Designing an antibody Fv against a methyltransferase type 11 domain-containing protein

The target is a methyltransferase type 11 domain-containing protein from Hyloidea: MTEPIDLPPADCIINVCLLDIISNDQDDFIRNLRKFSKLLKPGGHFIFIGLLGITCFTLHKEKFHMLTYNEDFVRKAFIGEGFTIDFCEVKKRTAESDLTDYKGVIFIAAHKQK

The starting Fv, numbered sequentially along each chain, is: VH: QVQLVQSGAEVKKPGSSVKVSCKASGGFSDYNIASWVRQAPGQGLEWMGWINPATGATNYAQKFQGRVIITADESSNTAYMELNSLKSEDTAVYYCAKEFFFDPPPLDDDNLPDMNIWGQGTMVTVSS VL: DIVLTQTPLSLPVSLGDQASISCRSSQSLANEFGENSLHWYLQKPGQSPKLLIYKASNRFSGVPDRFSGSGSGTDFTLKISRVEAEDLGVYFCSQDKYGEPITFGAGTKLELK

This is the structural model for those sequences.
């Protein structure tokens, strides 16, 4: 299959760490965000939950590498794609775990400009 | 070699509008924004807004929200800034700038001179 | 908006002097990687601004090594070790943290005594 799955336009997209996993570098993150943005109706909403400063996580004794980014990058990626950020909150990491090295969690609620 | 060439000086009456053009001979990359910055005579620099020419996304300084319209024509590599409801305090030189929006990619000698390029400026005079 | 406060606003010098210009930000400009979204420009008379220093301390291509930037967080300094005639003009600091809004300091005019 050489073409993406065609989905009907959405009112809202909720991303929980998917862009972090599927993106190989910052350019790829921007391209993937653009693809998701095209699935939204004008004025549609994007809820983004991502991990700041992460390099990897461990699941079932396998190590998965993730794209490393900061708040500045992700906010610029959204506004550069034509989103208005309605809410952005960063919660610094308070839990310790050997499974991952993230420094904080970012929550963004944004809507696509018309 | 990228150069930004702006349209010529304009004299306008209060209440009218002005539209300044800015042509980038080498175009814009996915990493660029076109920013508009003005400088009143003897004053500092004031950011008005930017456009991402690849997406058409815009962002405006709050002071100009509702009065400024920034557009881009991808086929001509030209960005435009339109300022409405002109007042005498809008008399200024208006600059466009091609800027990297994200942290720069790995730079090489060929890309360094193009990282930040400003147009020559367009004087807009608002007088009755 | 992030306010940038430059001092001094005017800096009279003799050629060969060391010059130091301060820029203070109302908010931290540092990111999680320790990089600072603070840049320095020089505007010579009759010209558009030209980038000198990006990310607080990195000299842009073609900028002489007598220019140096330092600082982090909220306090930043541009230094010129030996002022030359071609260095005269107005120096601006700028920040682009988060990409909006972009703001500038009021400028520091470097001029001969």
């Amino acid at each position: 299959m050489t073409e993406p799955i065609d989905l009907p336009p959405a009112d809202c997209i909720i991303n929980v760490c998917l862009l972090d996993i599927i993106s190989n570098d910052q350019d790829d993150f921007i391209r993937n965000l653009r693809k998701f943005s095209k699935l939204l109706k004008p004025g549609g909403h994007f809820i983004f939950i991502g991990l700041l400063g992460i390099t990897c996580f461990t699941l079932h004794k396998e190590k998965f590498h993730m794209l490393t980014y900061n708040e500045d990058f992700v906010r610029k990626a959204f506004i550069g794609e034509g989103f208005t950020i309605d809410f952005c909150e960063v919660k610094k990491r308070t839990a310790e775990s050997d499974l991952t090295d993230y420094k904080g969690v970012i929550f963004i609620a944004a809507h696509k400009q018309k | 070699q990228v150069q930004l060439v702006q349209s010529g000086a304009e004299v306008k009456k209060p209440g009218s509008s002005v539209k300044v053009s800015c042509k980038a001979s080498g175009g814009f990359s996915d990493y660029n924004i076109a920013s508009w910055v003005r400088q009143a005579p003897g004053q500092g620099l004031e950011w008005m807004g930017w456009i991402n020419p690849a997406t058409g996304a815009t962002n405006y300084a709050q002071k100009f929200q509702g009065r400024v319209i920034i557009t881009a024509d991808e086929s001509s590599n030209t960005a435009y800034m339109e300022l409405n409801s002109l007042k005498s305090e809008d008399t200024a030189v208006y600059y466009c700038a091609k800027e990297f929006f994200f942290d720069p990619p790995p730079l090489d000698d060929d890309n360094l001179p193009d990282m930040n390029i400003w147009g020559q400026g367009t004087m807009v005079t608002v007088s009755s | 908006d992030i306010v940038l406060t430059q001092t001094p606003l005017s800096l009279p010098v003799s050629l060969g002097d060391q010059a130091s210009i301060s820029c203070r930000s109302s908010q931290s400009l540092a990111n999680e990687f320790g990089e600072n979204s603070l840049h320095w420009y020089l505007q010579k008379p009759g010209q558009s601004p030209k980038l000198l220093i990006y990310k607080a301390s990195n000299r842009f291509s073609g900028v002489p090594d007598r220019f140096s930037g330092s600082g982090s967080g909220t306090d930043f300094t541009l230094k010129i070790s030996r002022v030359e005639a071609e260095d005269l003009g107005v120096y601006f600091c700028s920040q682009d943290k988060y990409g909006e809004p972009i703001t500038f300091g009021a400028g520091t005019k470097l001029e001969l005594k």

Every structure and effect described here is computed rather than measured.

1. What does heavy-chain Y31→V do in CDR-H1? Prediction: It is expected to diminish binding greatly. The tyrosine hydrogen-bonds to target D27 and rests against it, whereas the valine variant cannot be placed reliably on the target. Valine is short and has no hydroxyl, so it probably supplies neither contact. The starting design remains the parent sequence.

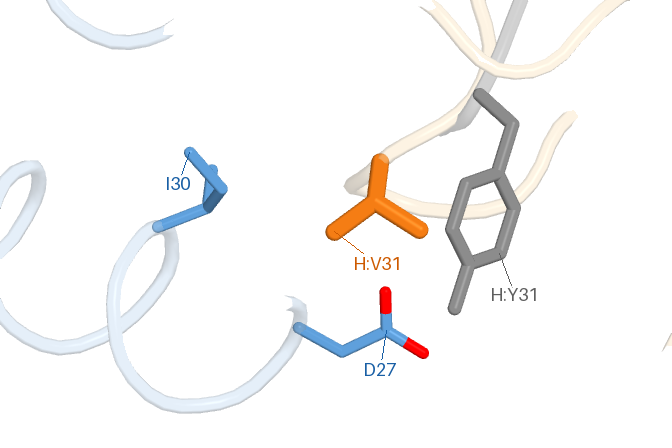
Heavy-chain Y31→V is shown with the old side chain in gray, the new one in orange, and target D27 and I30 in blue. Here and below, any dashes link polar atoms that lie close in one sampled model; the discussion ignores those that don't recur across predictions.

2. How does heavy-chain F101→D fare in CDR-H3? Prediction: The replacement is predicted to be severely damaging and is dropped. Phenylalanine lies against target K76 and I79, and its backbone hydrogen-bonds to K76. The variant has no dependable modelled arrangement, but a carboxylate plausibly suits isoleucine and the hydrocarbon stem of lysine poorly.

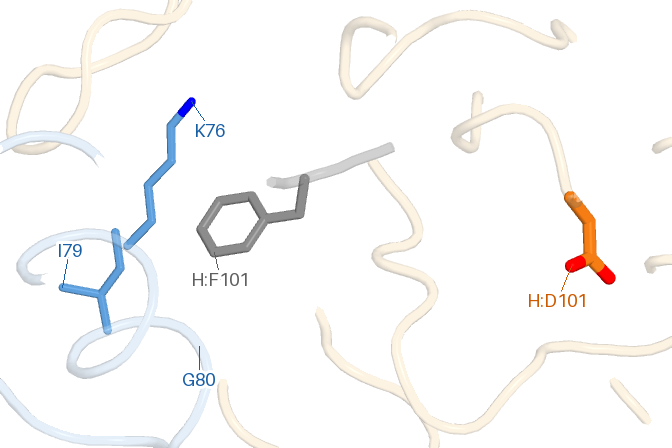
Heavy-chain F101→D is overlaid on the parent's pose beside target K76, I79 and G80.

3. What follows from heavy-chain D103→Y + light-chain E32→N? Prediction: Modelled binding falls sharply, and the parent sequence stays. Heavy-chain D103 in CDR-H3 sits near target D72, while light-chain E32 in CDR-L1 touches target N70 and hydrogen-bonds to the backbone of E71, close to its charge. Removing two like-charge pairings might seem helpful, yet the resulting complex is too uncertain to show which replacement does the harm, or why.

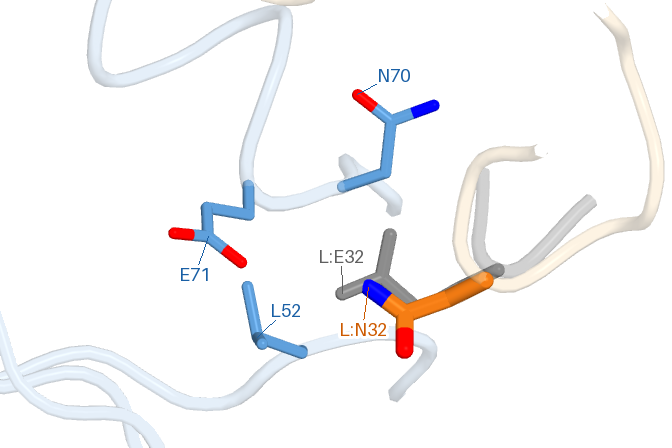
Light-chain E32→N is overlaid on the parent's pose beside target L52, N70 and E71.

4. What is the effect of heavy-chain T55→S in CDR-H2? Prediction: It is predicted to be tolerated, with essentially no change, and is not carried forward. Serine keeps the hydrogen bond to the backbone of target G80 and adds contact with E81. Both side chains have a hydroxyl, so threonine's methyl group seems dispensable.

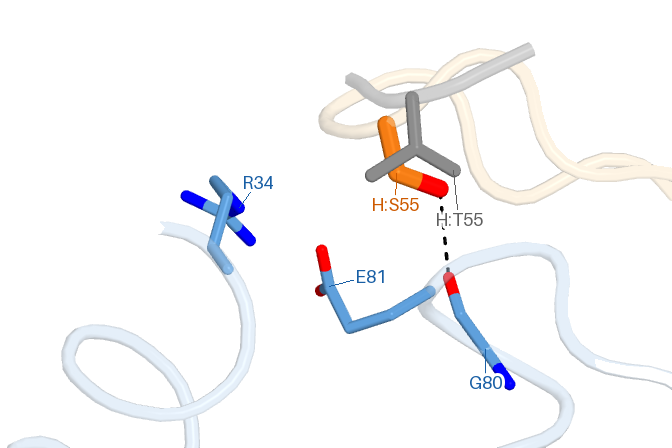
Heavy-chain T55→S appears with target R34, G80 and E81.

5. What happens with light-chain D96→E in CDR-L3? Prediction: This step is predicted to be highly damaging and is discarded. Aspartate forms a salt bridge with target K76, and the glutamate variant finds no convincing placement. Since the charge is unchanged, the extra methylene may be hard to accommodate.

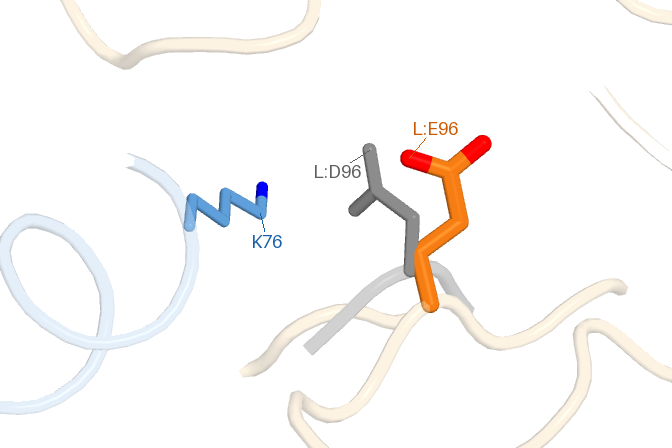
Light-chain D96→E is drawn with target K76.

6. How does light-chain N31→D in CDR-L1 affect the design? Prediction: It is predicted to boost binding and enters the parent sequence. Asparagine only rests against target N70, whereas aspartate also hydrogen-bonds to it, and nearby light-chain F33 gains contact with target G53. A carboxylate is a strong hydrogen-bond acceptor, which probably suits the target's amide.

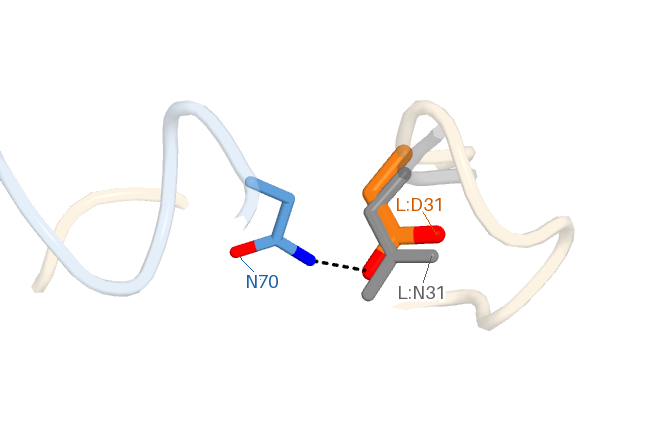
Light-chain N31→D is shown beside target N70.

7. What comes of heavy-chain F101→L + P106→D in CDR-H3? Prediction: The pair is predicted to be advantageous, and both are carried forward. In the current parent, the phenylalanine touches target K76, I79 and G80. Leucine touches only K76 but adds a backbone hydrogen bond to it. Heavy-chain position 106 makes no lasting target contact before or after, although its neighbour P105 now meets target D27. The loop may settle differently, but neither replacement can be credited alone.

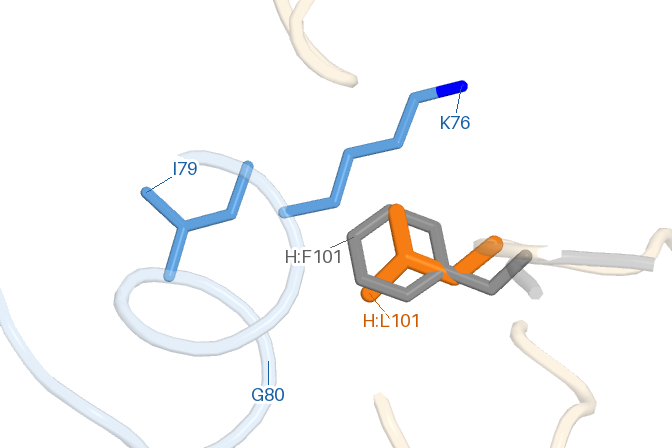
Heavy-chain F101→L appears with target K76, I79 and G80.

8. What does heavy-chain Y31→D do? Prediction: It is predicted to diminish binding, so tyrosine stays. The hydrogen bond and packing with target D27 give way to two negative charges close together, and heavy-chain P105 also loses its contact with D27. Repulsion may contribute, though the earlier result with valine suggests that losing tyrosine is costly in itself.

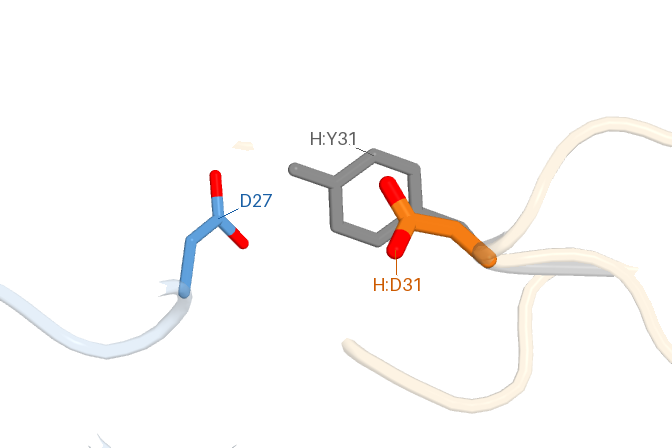
Heavy-chain Y31→D is drawn beside target D27.

9. How does heavy-chain L101→F + light-chain Y98→F fare? Prediction: A large loss of binding is predicted, and neither is kept. In the parent, the leucine contacts target K76. Light-chain Y98 in CDR-L3 lies against target E71, D72 and R75, hydrogen-bonding to E71 and, through its own backbone, to D72. The variant yields no trustworthy structure. Phenylalanine at heavy-chain 101 is compatible with the earlier complexes, which casts suspicion on the tyrosine replacement, but this step does not isolate it.

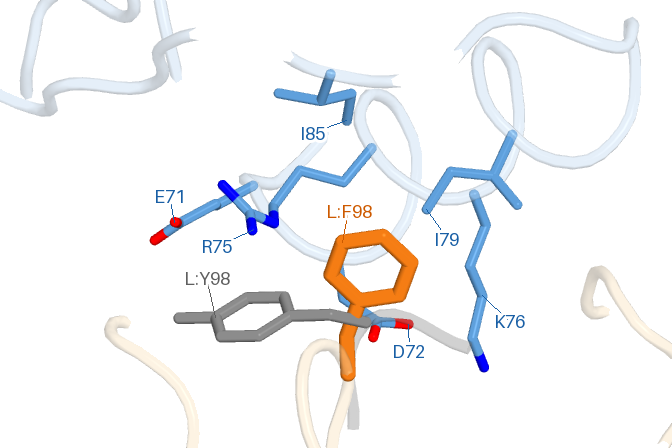
Light-chain Y98→F is shown among target E71, D72, R75, K76, I79 and I85.

10. What results from heavy-chain N52→D in CDR-H2? Prediction: The replacement is predicted to be very damaging and is set aside. Asparagine hydrogen-bonds to the backbone of target G80, while the aspartate variant cannot be positioned with confidence. If the amide donates to a backbone carbonyl, aspartate could not take over that role, and its charge might also repel target E81.

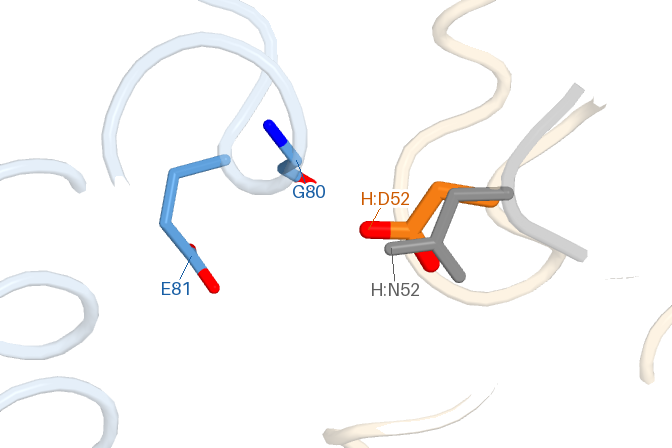
Heavy-chain N52→D appears beside target G80 and E81.

11. What is the effect of heavy-chain A57→Y + light-chain Y98→H? Prediction: Together they are predicted to diminish binding greatly, leaving the parent sequence unchanged. In CDR-H2, alanine touches target G80, whereas the bulkier tyrosine reaches E81, G82 and Q113. The light-chain histidine loses the hydrogen bond to target E71 and the packing against D72, but gains a hydrogen bond to R75. The new contacts apparently do not compensate, and either replacement could be responsible.

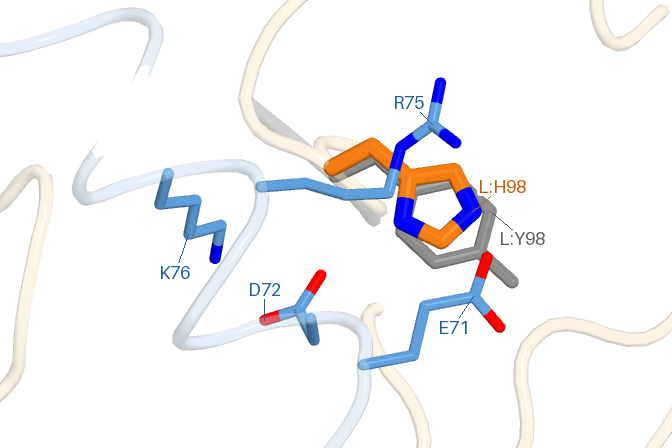
Light-chain Y98→H is drawn with target E71, D72, R75 and K76.

12. What happens with light-chain D31→R? Prediction: Computed binding drops steeply, so aspartate is retained. It touches and hydrogen-bonds to target N70, while the arginine variant has no reliable placement. A long, positive hydrogen-bond donor probably fits poorly where a short acceptor serves, and target K76 may repel it.

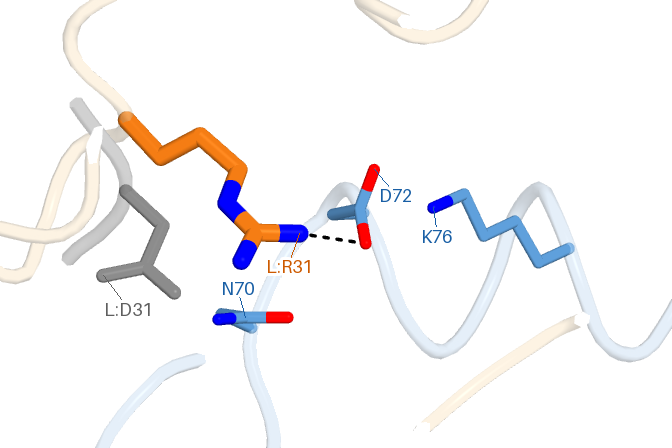
Light-chain D31→R is shown with target N70, D72 and K76.

13. How does heavy-chain F102→Y in CDR-H3 affect the design? Prediction: It is predicted to be advantageous and joins the parent sequence. Phenylalanine lies against target I30 and K76, and tyrosine against I30 and F73. The ring may sit better on this hydrophobic patch, but the added hydroxyl shows no hydrogen bond to the target, so the contacts explain the gain only partly.

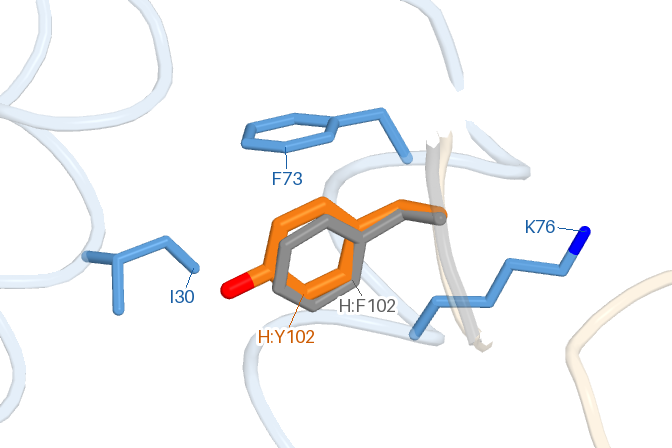
Heavy-chain F102→Y appears with target I30, F73 and K76.

14. What follows from heavy-chain W50→F + L101→M? Prediction: This step is predicted to be severely damaging and is not adopted. The smaller ring in CDR-H2 still touches target I79, and methionine adds I79 to leucine's contact with K76. Light-chain D96 regains its salt bridge to target K76, which the current parent lacks. However, heavy-chain A57 loses target G80, and light-chain Y98 no longer rests against target D72. The interface may shift, but these small changes do not clearly explain so large a loss.

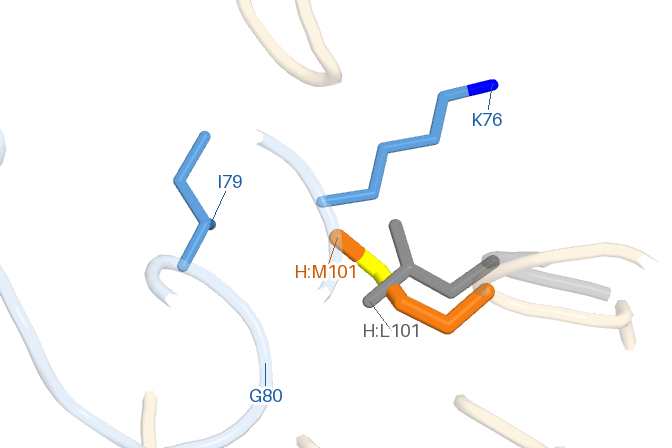
Heavy-chain L101→M is drawn beside target K76, I79 and G80.

15. What comes of heavy-chain Y31→F + light-chain D31→Y? Prediction: The pair is predicted to diminish binding and is dropped. The heavy-chain phenylalanine still touches target D27, and the light-chain tyrosine lies against target N70 and D72, but both positions lose their hydrogen bonds. Light-chain E32 also loses its bond to the backbone of target E71, along with their like-charge pairing. Heavy-chain W50 takes over from A57 against target G80, and the light-chain D96 salt bridge returns. The lost hydrogen bonds plausibly dominate, though each replacement's share is unknown.

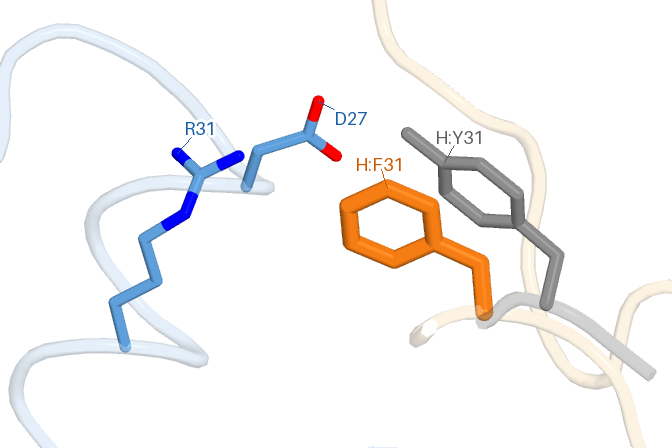
Heavy-chain Y31→F is shown beside target D27 and R31.

16. What does light-chain Y98→S do? Prediction: It is predicted to be highly damaging, and the parent sequence stays. Serine keeps the backbone hydrogen bond to target D72 and touches D72 and R75, but loses all contact with E71. Light-chain F33 also parts from target T68. Serine may be too short to span this stretch of the target's helix.

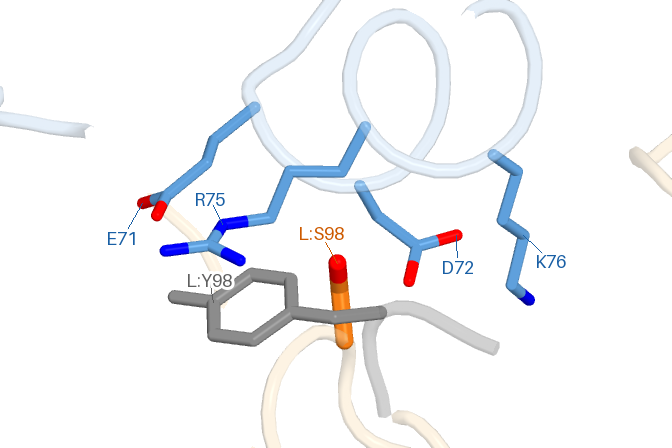
Light-chain Y98→S appears with target E71, D72, R75 and K76.

17. How does light-chain Y98→N fare? Prediction: It is predicted to be tolerated, about level with the parent, and is not carried forward. Asparagine loses the hydrogen bond to target E71 but still touches E71 and R75. It keeps its backbone bond to target D72 and adds a bond to that residue's backbone, while light-chain D96 again pairs with target K76. An aromatic ring thus seems unnecessary if a polar side chain makes suitable alternative contacts.

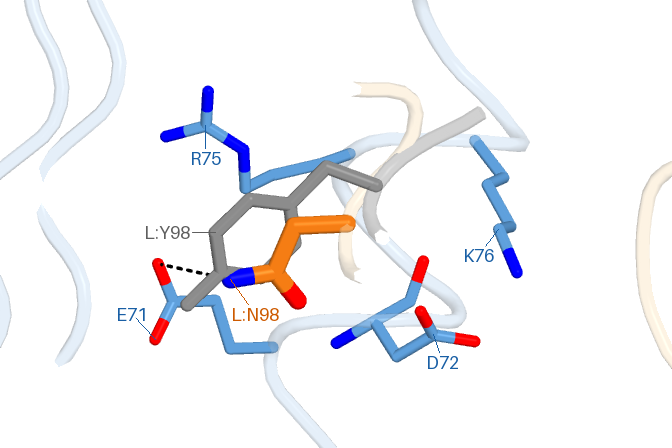
Light-chain Y98→N is drawn with target E71, D72, R75 and K76.

The best design overall carries heavy-chain F101→L + F102→Y + P106→D and light-chain N31→D. It is predicted to bind far better than the starting design, with moderate confidence in the modelled interface. Its sequence is: VH: QVQLVQSGAEVKKPGSSVKVSCKASGGFSDYNIASWVRQAPGQGLEWMGWINPATGATNYAQKFQGRVIITADESSNTAYMELNSLKSEDTAVYYCAKEFLYDPPDLDDDNLPDMNIWGQGTMVTVSS VL: DIVLTQTPLSLPVSLGDQASISCRSSQSLADEFGENSLHWYLQKPGQSPKLLIYKASNRFSGVPDRFSGSGSGTDFTLKISRVEAEDLGVYFCSQDKYGEPITFGAGTKLELK

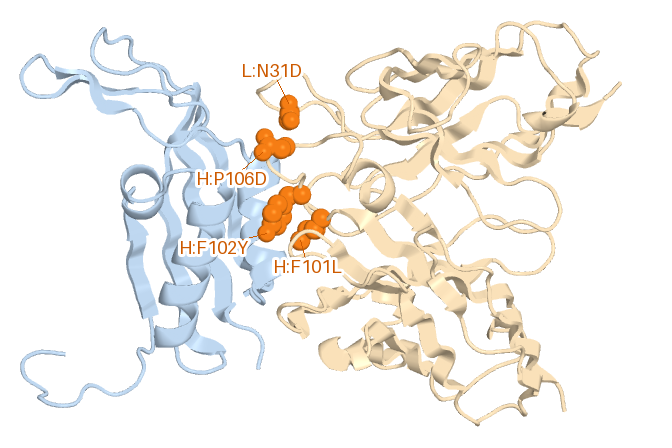
The whole final complex shows the target in pale blue and the binder in pale orange, with side chains that differ from the start as orange spheres.

The predictions favor a binder that covers the target helix from E71 to E81, the loop just before it, and D27 and I30 on another helix. On the heavy chain, they favor tyrosine at 31 to pack against and hydrogen-bond to target D27, and tyrosine at 102 against target I30 and F73. Leucine at heavy-chain 101 suits target K76, although its benefit is seen only together with heavy-chain D106. The backbone of target G80 is best met by a neutral amide at heavy-chain 52 and a small hydroxyl side chain at 55, with heavy-chain W50 and A57 packing alongside.

On the light chain, the predictions favor aspartate at 31 for target N70, and aspartate over glutamate at 96, even though that salt bridge comes and goes. Light-chain 98 does best with tyrosine or asparagine, each reaching target E71 and R75 while hydrogen-bonding to the helix.

They disfavor valine or aspartate at heavy-chain 31, aspartate at heavy-chain 52 or 101, arginine at light-chain 31 and serine at light-chain 98. Removing the acids at heavy-chain 103 and light-chain 32 together is also unfavorable, and an added contact or a conservative replacement is no guarantee of better predicted binding.